The target is a bacterial protein containing a DUF5655 domain. Its site is made mostly of loops, with a little strand at the edges.

Target sequence: MAQANEVIKDRYEALKAFLLALGDDVQIKELKNYIAFKRIRNFACIEFSPQAGKIYAYIKVNPGSVNIIEGFTRDVRNIGHWGTGDLEITIISDDDIERAKPLLARSYEIN

Starting binder, a minibinder of 69 residues: GLYAMLSPEERAEYRRLKREAERESGVVLDEDDPLVEKFLYFAVQMSEDDPEALREILARAVAYARARQ

A model of the two together, with the target as the first chain:
């Protein structure tokens, strides 16, 4: 568990660096159960599942506008979750961060 | 269930949010529906810290319930 938490922490730091680099207007609000990245509005909400080895990113991208990939992206409009967002991105590796970057940037641009 | 995991103060807020959403929308939020309970559980947890998220989750609960009536 401690080793898994360190991997998740390092992975989050990489994700955070990318999100902050999207623009000078990016603000972070650390909440009880998630971390909100926002401009005027939330554009990404980050939830940790260290036991499962996962980071979830919830973003404001219309699920109908993306190719849903099982295990990576999920329509969460009818699923209760922390934060805001219509699309869930599951990050279980650093490769998943790379795959997520276009979607994260898109959410940033339209919010 | 998720309701049972809430503190007394959180249960009171749960009931308040449910009543307010029902009053404003005219839609019954059926607590026996697990998804309704889940929406309200998250609403309570976000109510003071993220008003944007609160509004979004309550709107989803109402839309979900309305579609089922």
């Amino acid at each position: 568990m401690a080793q898994a938490n360190e991997v998740i922490k390092d992975r989050y730091e990489a994700l955070k660096a990318f999100l902050l680099a999207l623009g000078d207007d990016v603000q972070i609000k650390e909440l009880k159960n998630y971390i909100a990245f926002k401009r005027i509005r939330n554009f990404a909400c980050i939830e940790f599942s260290p036991q499962a080895g996962k980071i979830y990113a919830y973003i404001k991208v219309n699920p109908g506008s993306v190719n849903i990939i099982e295990g990576f992206t999920r329509d969460v409009r009818n699923i209760g979750h922390w934060g805001t967002g219509d699309l869930e991105i599951t990050i279980i590796s650093d490769d998943d961060i790379e795959r997520a970057k276009p979607l994260l940037a898109r959410s940033y641009e339209i919010n | 269930g998720l309701y049972a995991m809430l503190s007394p103060e959180e249960r009171a807020e749960y009931r308040r949010l449910k009543r307010e959403a029902e009053r404003e929308s005219g839609v019954v939020l059926d607590e026996d529906d697990p998804l309704v309970e889940k929406f309200l559980y998250f609403a309570v947890q976000m109510s003071e810290d993220d008003p944007e998220a609160l509004r979004e989750i309550l709107a989803r609960a109402v839309a979900y319930a309305r579609a089922r009536q």

The site takes in the target's stretch from R77 to D86, along with K29, L31 to Y34, R41, N42 and K60. The binder faced it with helices 2 and 3 and the loop between them. All structures here were predicted, and every verdict on binding was computed from their interfaces rather than measured. Each design was made from the best one so far, called the parent sequence.

## Design 1: D49L

At the end of helix 2, the binder's D49 rested against target L31 and hydrogen-bonded through its backbone to target K29. The D49L variant was predicted to be a weaker binder than the parent sequence and was dropped. It had no reliable placement on the target. Leucine looks a natural partner for another leucine, but this position may prefer a polar side chain.

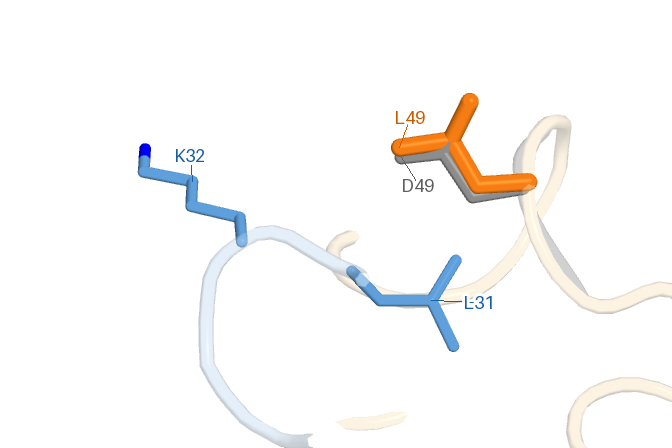
D49L near target L31 and K32, with the old side chain in gray, the new one in orange and target residues in blue. Throughout, dashed lines are the polar contacts of just the one model drawn; the text follows the consensus of the predictions, so the two can differ.

## Design 2: F42W/E56Q

F42, on binder helix 2, lay against target G80, H81 and W82. E56, on helix 3, touched target T84 and hydrogen-bonded to the G85 backbone, close to the like-charged D86. Predicted binding for F42W/E56Q was on par with the parent sequence, which stayed.

W42 kept the same partners, and Q56 added a hydrogen bond to the target's G83 backbone. Binder Q45 and R60 gained bonds to target K32 and the I79 backbone respectively, while binder M46 lost touch with target G83. Gains and losses may have cancelled out.

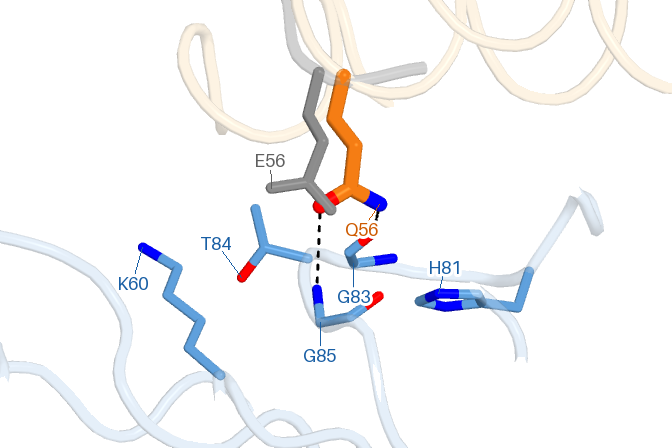
E56Q with target K60, H81 and G83 to G85.

## Design 3: M46L

The binder's M46, on helix 2, nestled among target Y34, W82 and G83. In the predictions, the M46L form performed worse than the parent sequence. How it sat on the target was uncertain. Both side chains are hydrophobic, so branched leucine may fit less well than slender, flexible methionine.

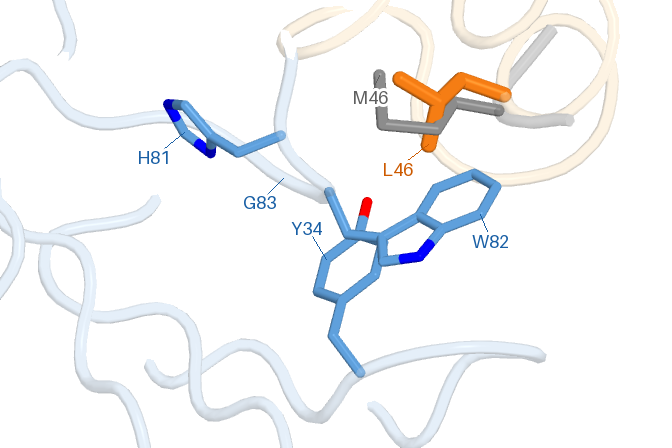
M46L among target Y34, H81, W82 and G83.

## Design 4: K38F/Q45D

On binder helix 2, K38 touched target G80 and Q45 touched target W82. With K38F/Q45D, the binder's predicted rank fell below the parent sequence. No dependable complex emerged. A charged carboxylate may suit tryptophan poorly, and phenylalanine cannot hydrogen-bond to a loop's backbone, but the two effects could not be separated.

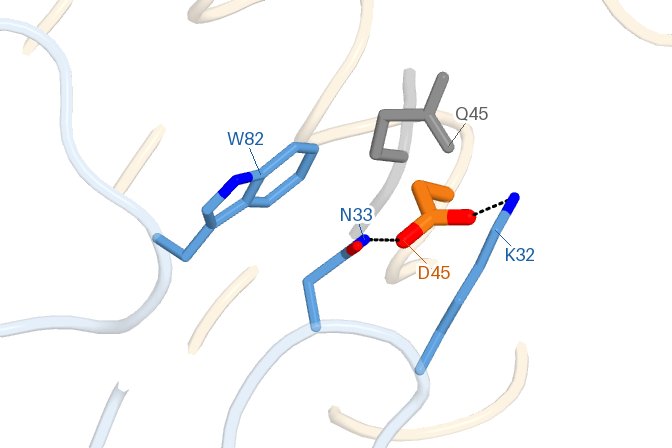
Q45D near target K32, N33 and W82.

## Design 5: F42S

This mutation replaced the binder's ring lying across target G80, H81 and W82 with a small hydroxyl side chain. Compared with the parent sequence, the computed result was far worse. The binder had no convincing position on the target, probably because serine offers too little nonpolar surface to cover this loop.

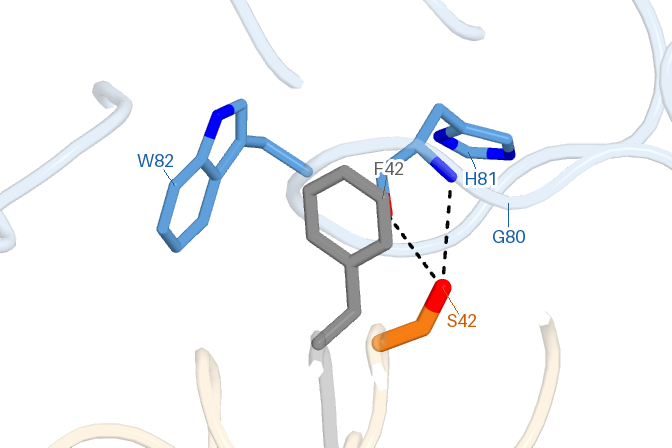
F42S facing target G80, H81 and W82.

## Design 6: E56A/I57L

On binder helix 3, E56 met target T84 and the G85 backbone, while I57 only grazed target G80 and H81. With E56A/I57L, the binder was expected to rank below the parent sequence. Its contacts could not be read reliably. Losing a hydrogen bond may have outweighed any relief from repulsion by target D86, though I57L could also have contributed.

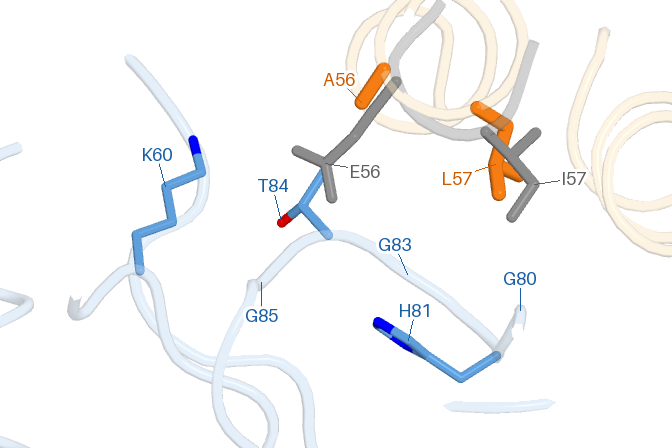
E56A/I57L with target K60, G80, H81 and G83 to G85.

## Design 7: D50F/A53V

The binder's loop residue D50 touched target L31 and Y34 and hydrogen-bonded to Y34 and N42. A53, on binder helix 3, sat against target G83. The D50F/A53V variant was predicted to be a far weaker binder than the parent sequence, with no trustworthy bound arrangement. Phenylalanine cannot make aspartate's hydrogen bonds, and valine may crowd the target's glycine. Either could account for the drop.

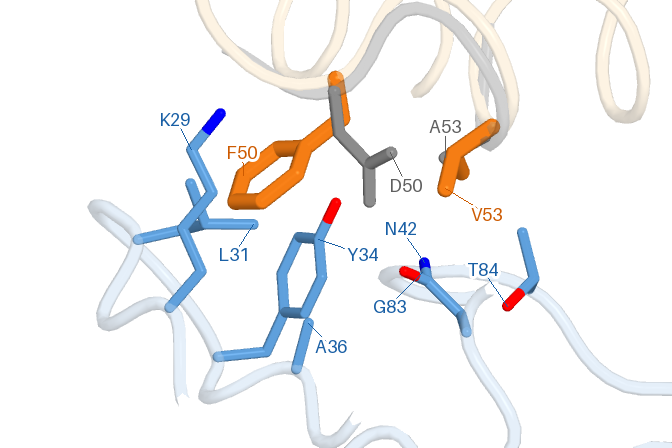
D50F/A53V laid onto the parent sequence's pose, near target L31, Y34, N42 and G83.

## Design 8: D49E

Here the binder's D49, beside target K29 and L31, grew by one carbon and kept its charge. D49E was predicted to give a better binder and became the parent sequence. E49 held both earlier contacts and added a hydrogen bond to the backbone of target K32. The extra length probably brought the carboxylate within reach.

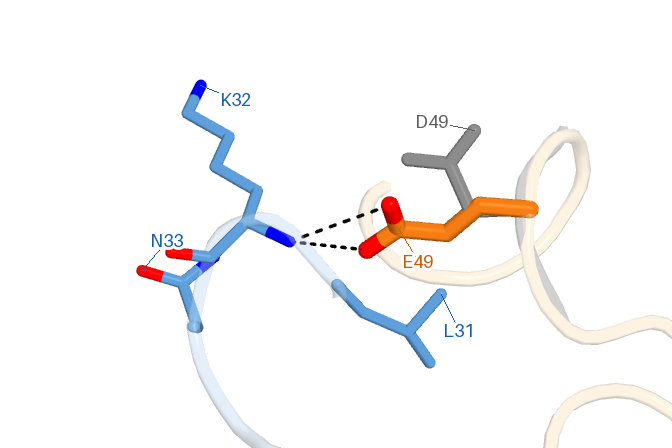
D49E beside target L31, K32 and N33.

## Design 9: R60T

From binder helix 3, R60 leaned on target R77, hydrogen-bonded to H81 and the G85 backbone, and formed a salt bridge with D86. The R60T form performed far worse than the parent sequence in the predictions. Its placement was unresolved, but threonine, short and neutral, presumably could replace neither arginine's reach nor its charge.

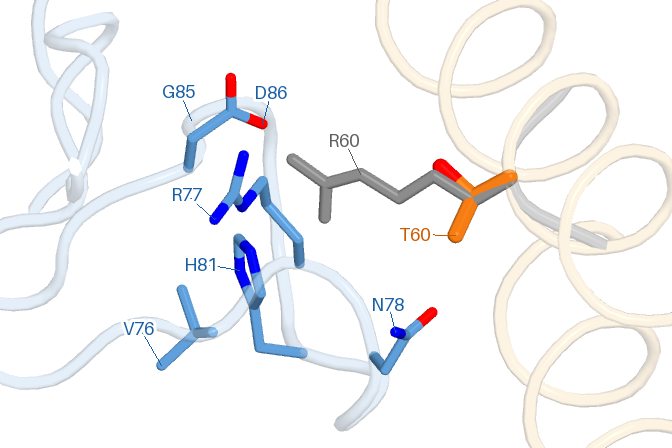
R60T laid onto the parent sequence's pose, near target R77, H81, G85 and D86.

## Design 10: F42N

This mutation put an amide where the binder's phenyl ring met target G80, H81 and W82. The binder was now predicted to engage the target far less readily than the parent sequence, and no clear binding mode emerged. As with serine, a small polar group was probably a poor substitute for hydrophobic bulk.

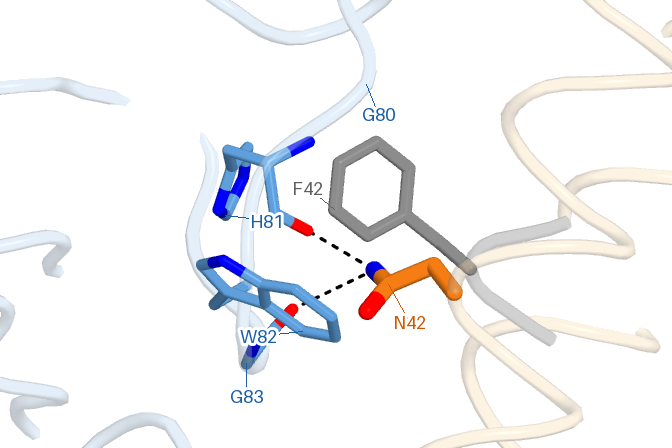
F42N facing target G80 to G83.

## Design 11: E52L

Early in binder helix 3, E52 contacted target R41, N42 and T84, hydrogen-bonded to the N42 backbone and made a salt bridge with K60. Set against the parent sequence, E52L was computed to be far worse. It could not be placed with certainty. Leucine has similar bulk, which suggests that the charge and hydrogen bond were what mattered.

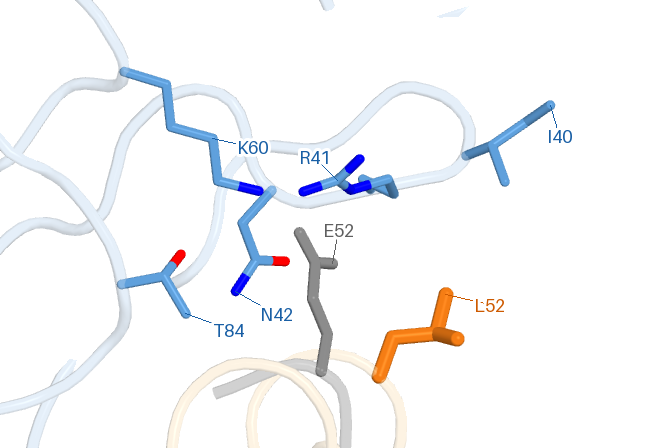
E52L among target R41, N42, K60 and T84.

## Design 12: E49I

The binder's E49 touched target L31 and had hydrogen bonds to K29 and K32. With E49I, the binder ranked below the parent sequence in predicted binding. I49 still lay against target L31, but both hydrogen bonds were gone. Together with D49L, this suggests that hydrophobic contact here cannot make up for polar interactions.

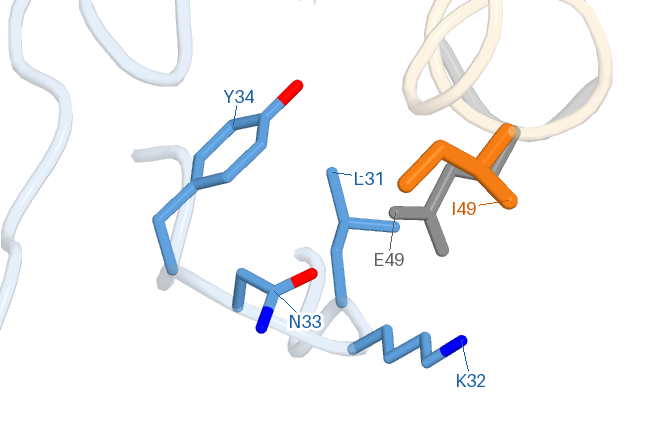
E49I beside target L31 to Y34.

## Design 13: Q45M

Q45, on binder helix 2, rested against the rings of target W82. The Q45M variant was predicted to be a stronger binder than the parent sequence, so M45 was carried forward with E49. Its partner was still target W82, so no new contact explains the gain. Plausibly, nonpolar methionine and its polarizable sulfur suit an aromatic surface better than an amide does.

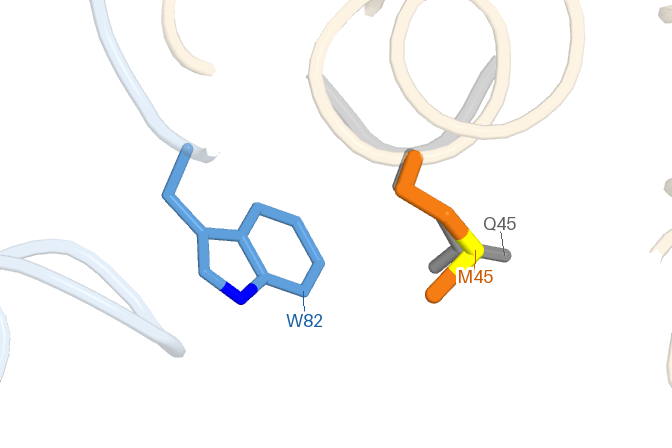
Q45M against target W82.

## Design 14: A53V/E56D

On binder helix 3, A53 sat against target G83, and E56 reached target T84 and G85. A53V/E56D was predicted to give a far poorer binder than the parent sequence, and its position on the target was unclear. Both designs containing A53V fell steeply, hinting at little room there. That mutation was never tried alone, however, and the shorter aspartate may have missed the target's backbone.

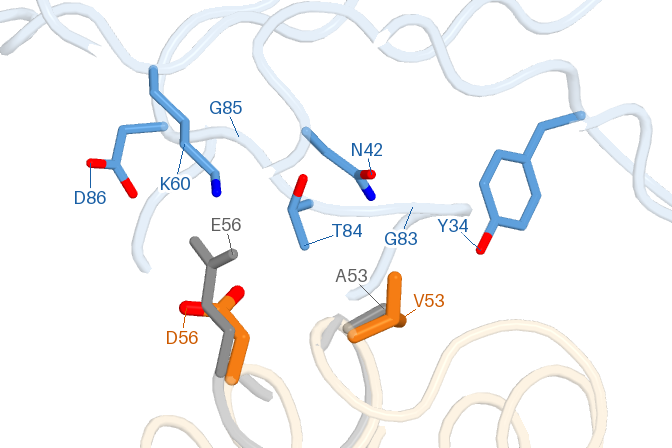
A53V/E56D with target Y34, N42, K60 and G83 to D86.

## Design 15: K38R/F42L

In the parent sequence, K38 only brushed target I79 and G80, while F42 covered target G80, H81 and W82. The K38R/F42L form performed better in the predictions and became the parent sequence.

R38 hydrogen-bonded to the backbones of target I79 and G80, and L42 kept phenylalanine's partners, although binder L35 lost contact with target N78. Arginine's guanidinium group is well suited to backbone carbonyls, and position 42 apparently did not need a ring. Neither mutation can be credited alone.

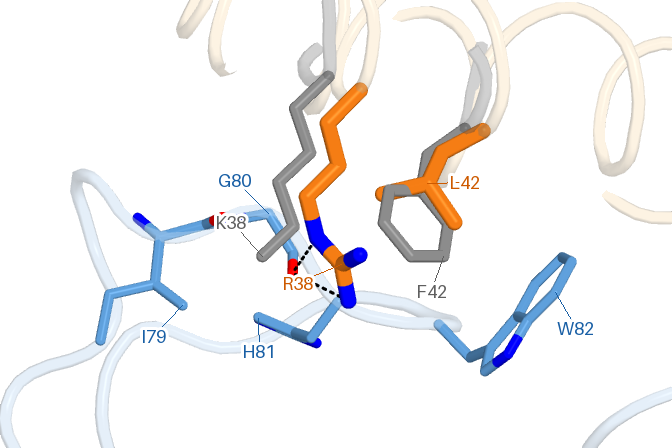
K38R/F42L along target I79 to W82.

## Design 16: L35Q

L35, on binder helix 2, now lay against target I79. With L35Q, the binder was expected to bind about as before, and the parent sequence stayed. Q35 hydrogen-bonded to the backbone of target N78. Binder F39 gained contact with target I79, and binder R60 bonded to that residue's backbone. Swapping hydrophobic contact for hydrogen bonds may have been an even trade, since polar groups must first shed water.

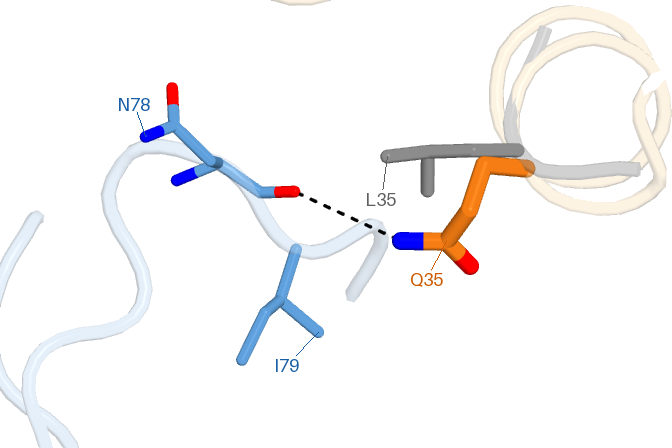
L35Q near target N78 and I79.

## What this target wants

The best overall was design 15, carrying K38R/F42L/Q45M/D49E. It was predicted to bind far better than the starting binder, with a confidently modelled interface.

Final sequence: GLYAMLSPEERAEYRRLKREAERESGVVLDEDDPLVERFLYLAVMMSEEDPEALREILARAVAYARARQ

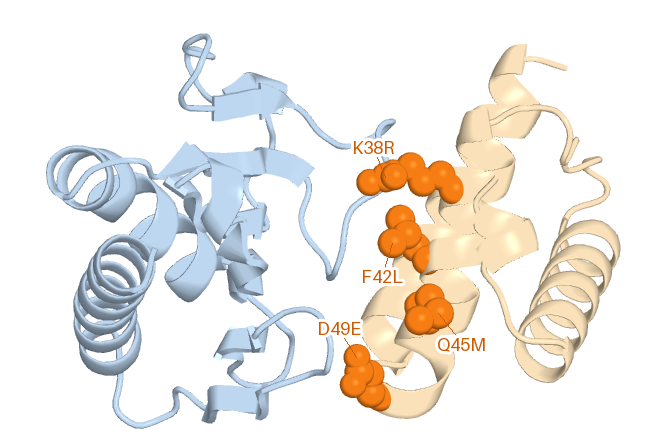
The final complex, with the target in pale blue, the binder in pale orange and the side chains that differ from the start as orange spheres.

The predictions favor hydrophobic cover for the target's loop around W82. On the binder, that means a sizeable nonpolar residue at 42 and methionines at 45 and 46, flanked by F39 and Y41, which were never varied.

Around that patch, they favor polar side chains with enough reach. Binder R38, E49 and E56 hydrogen-bond to the target's backbone, and binder D50 bonds to target Y34 and N42. Binder E52 and R60 pair with target K60 and D86 respectively. Position 35 accepts either leucine or glutamine.

The predictions argue against small polar residues at binder position 42, leucine at 46, branched hydrophobic residues at 49 and giving up either salt bridge. Phenylalanine at 38 or 50, aspartate at 45, valine at 53 and shorter side chains at 56 also look risky, though each was seen only alongside another mutation.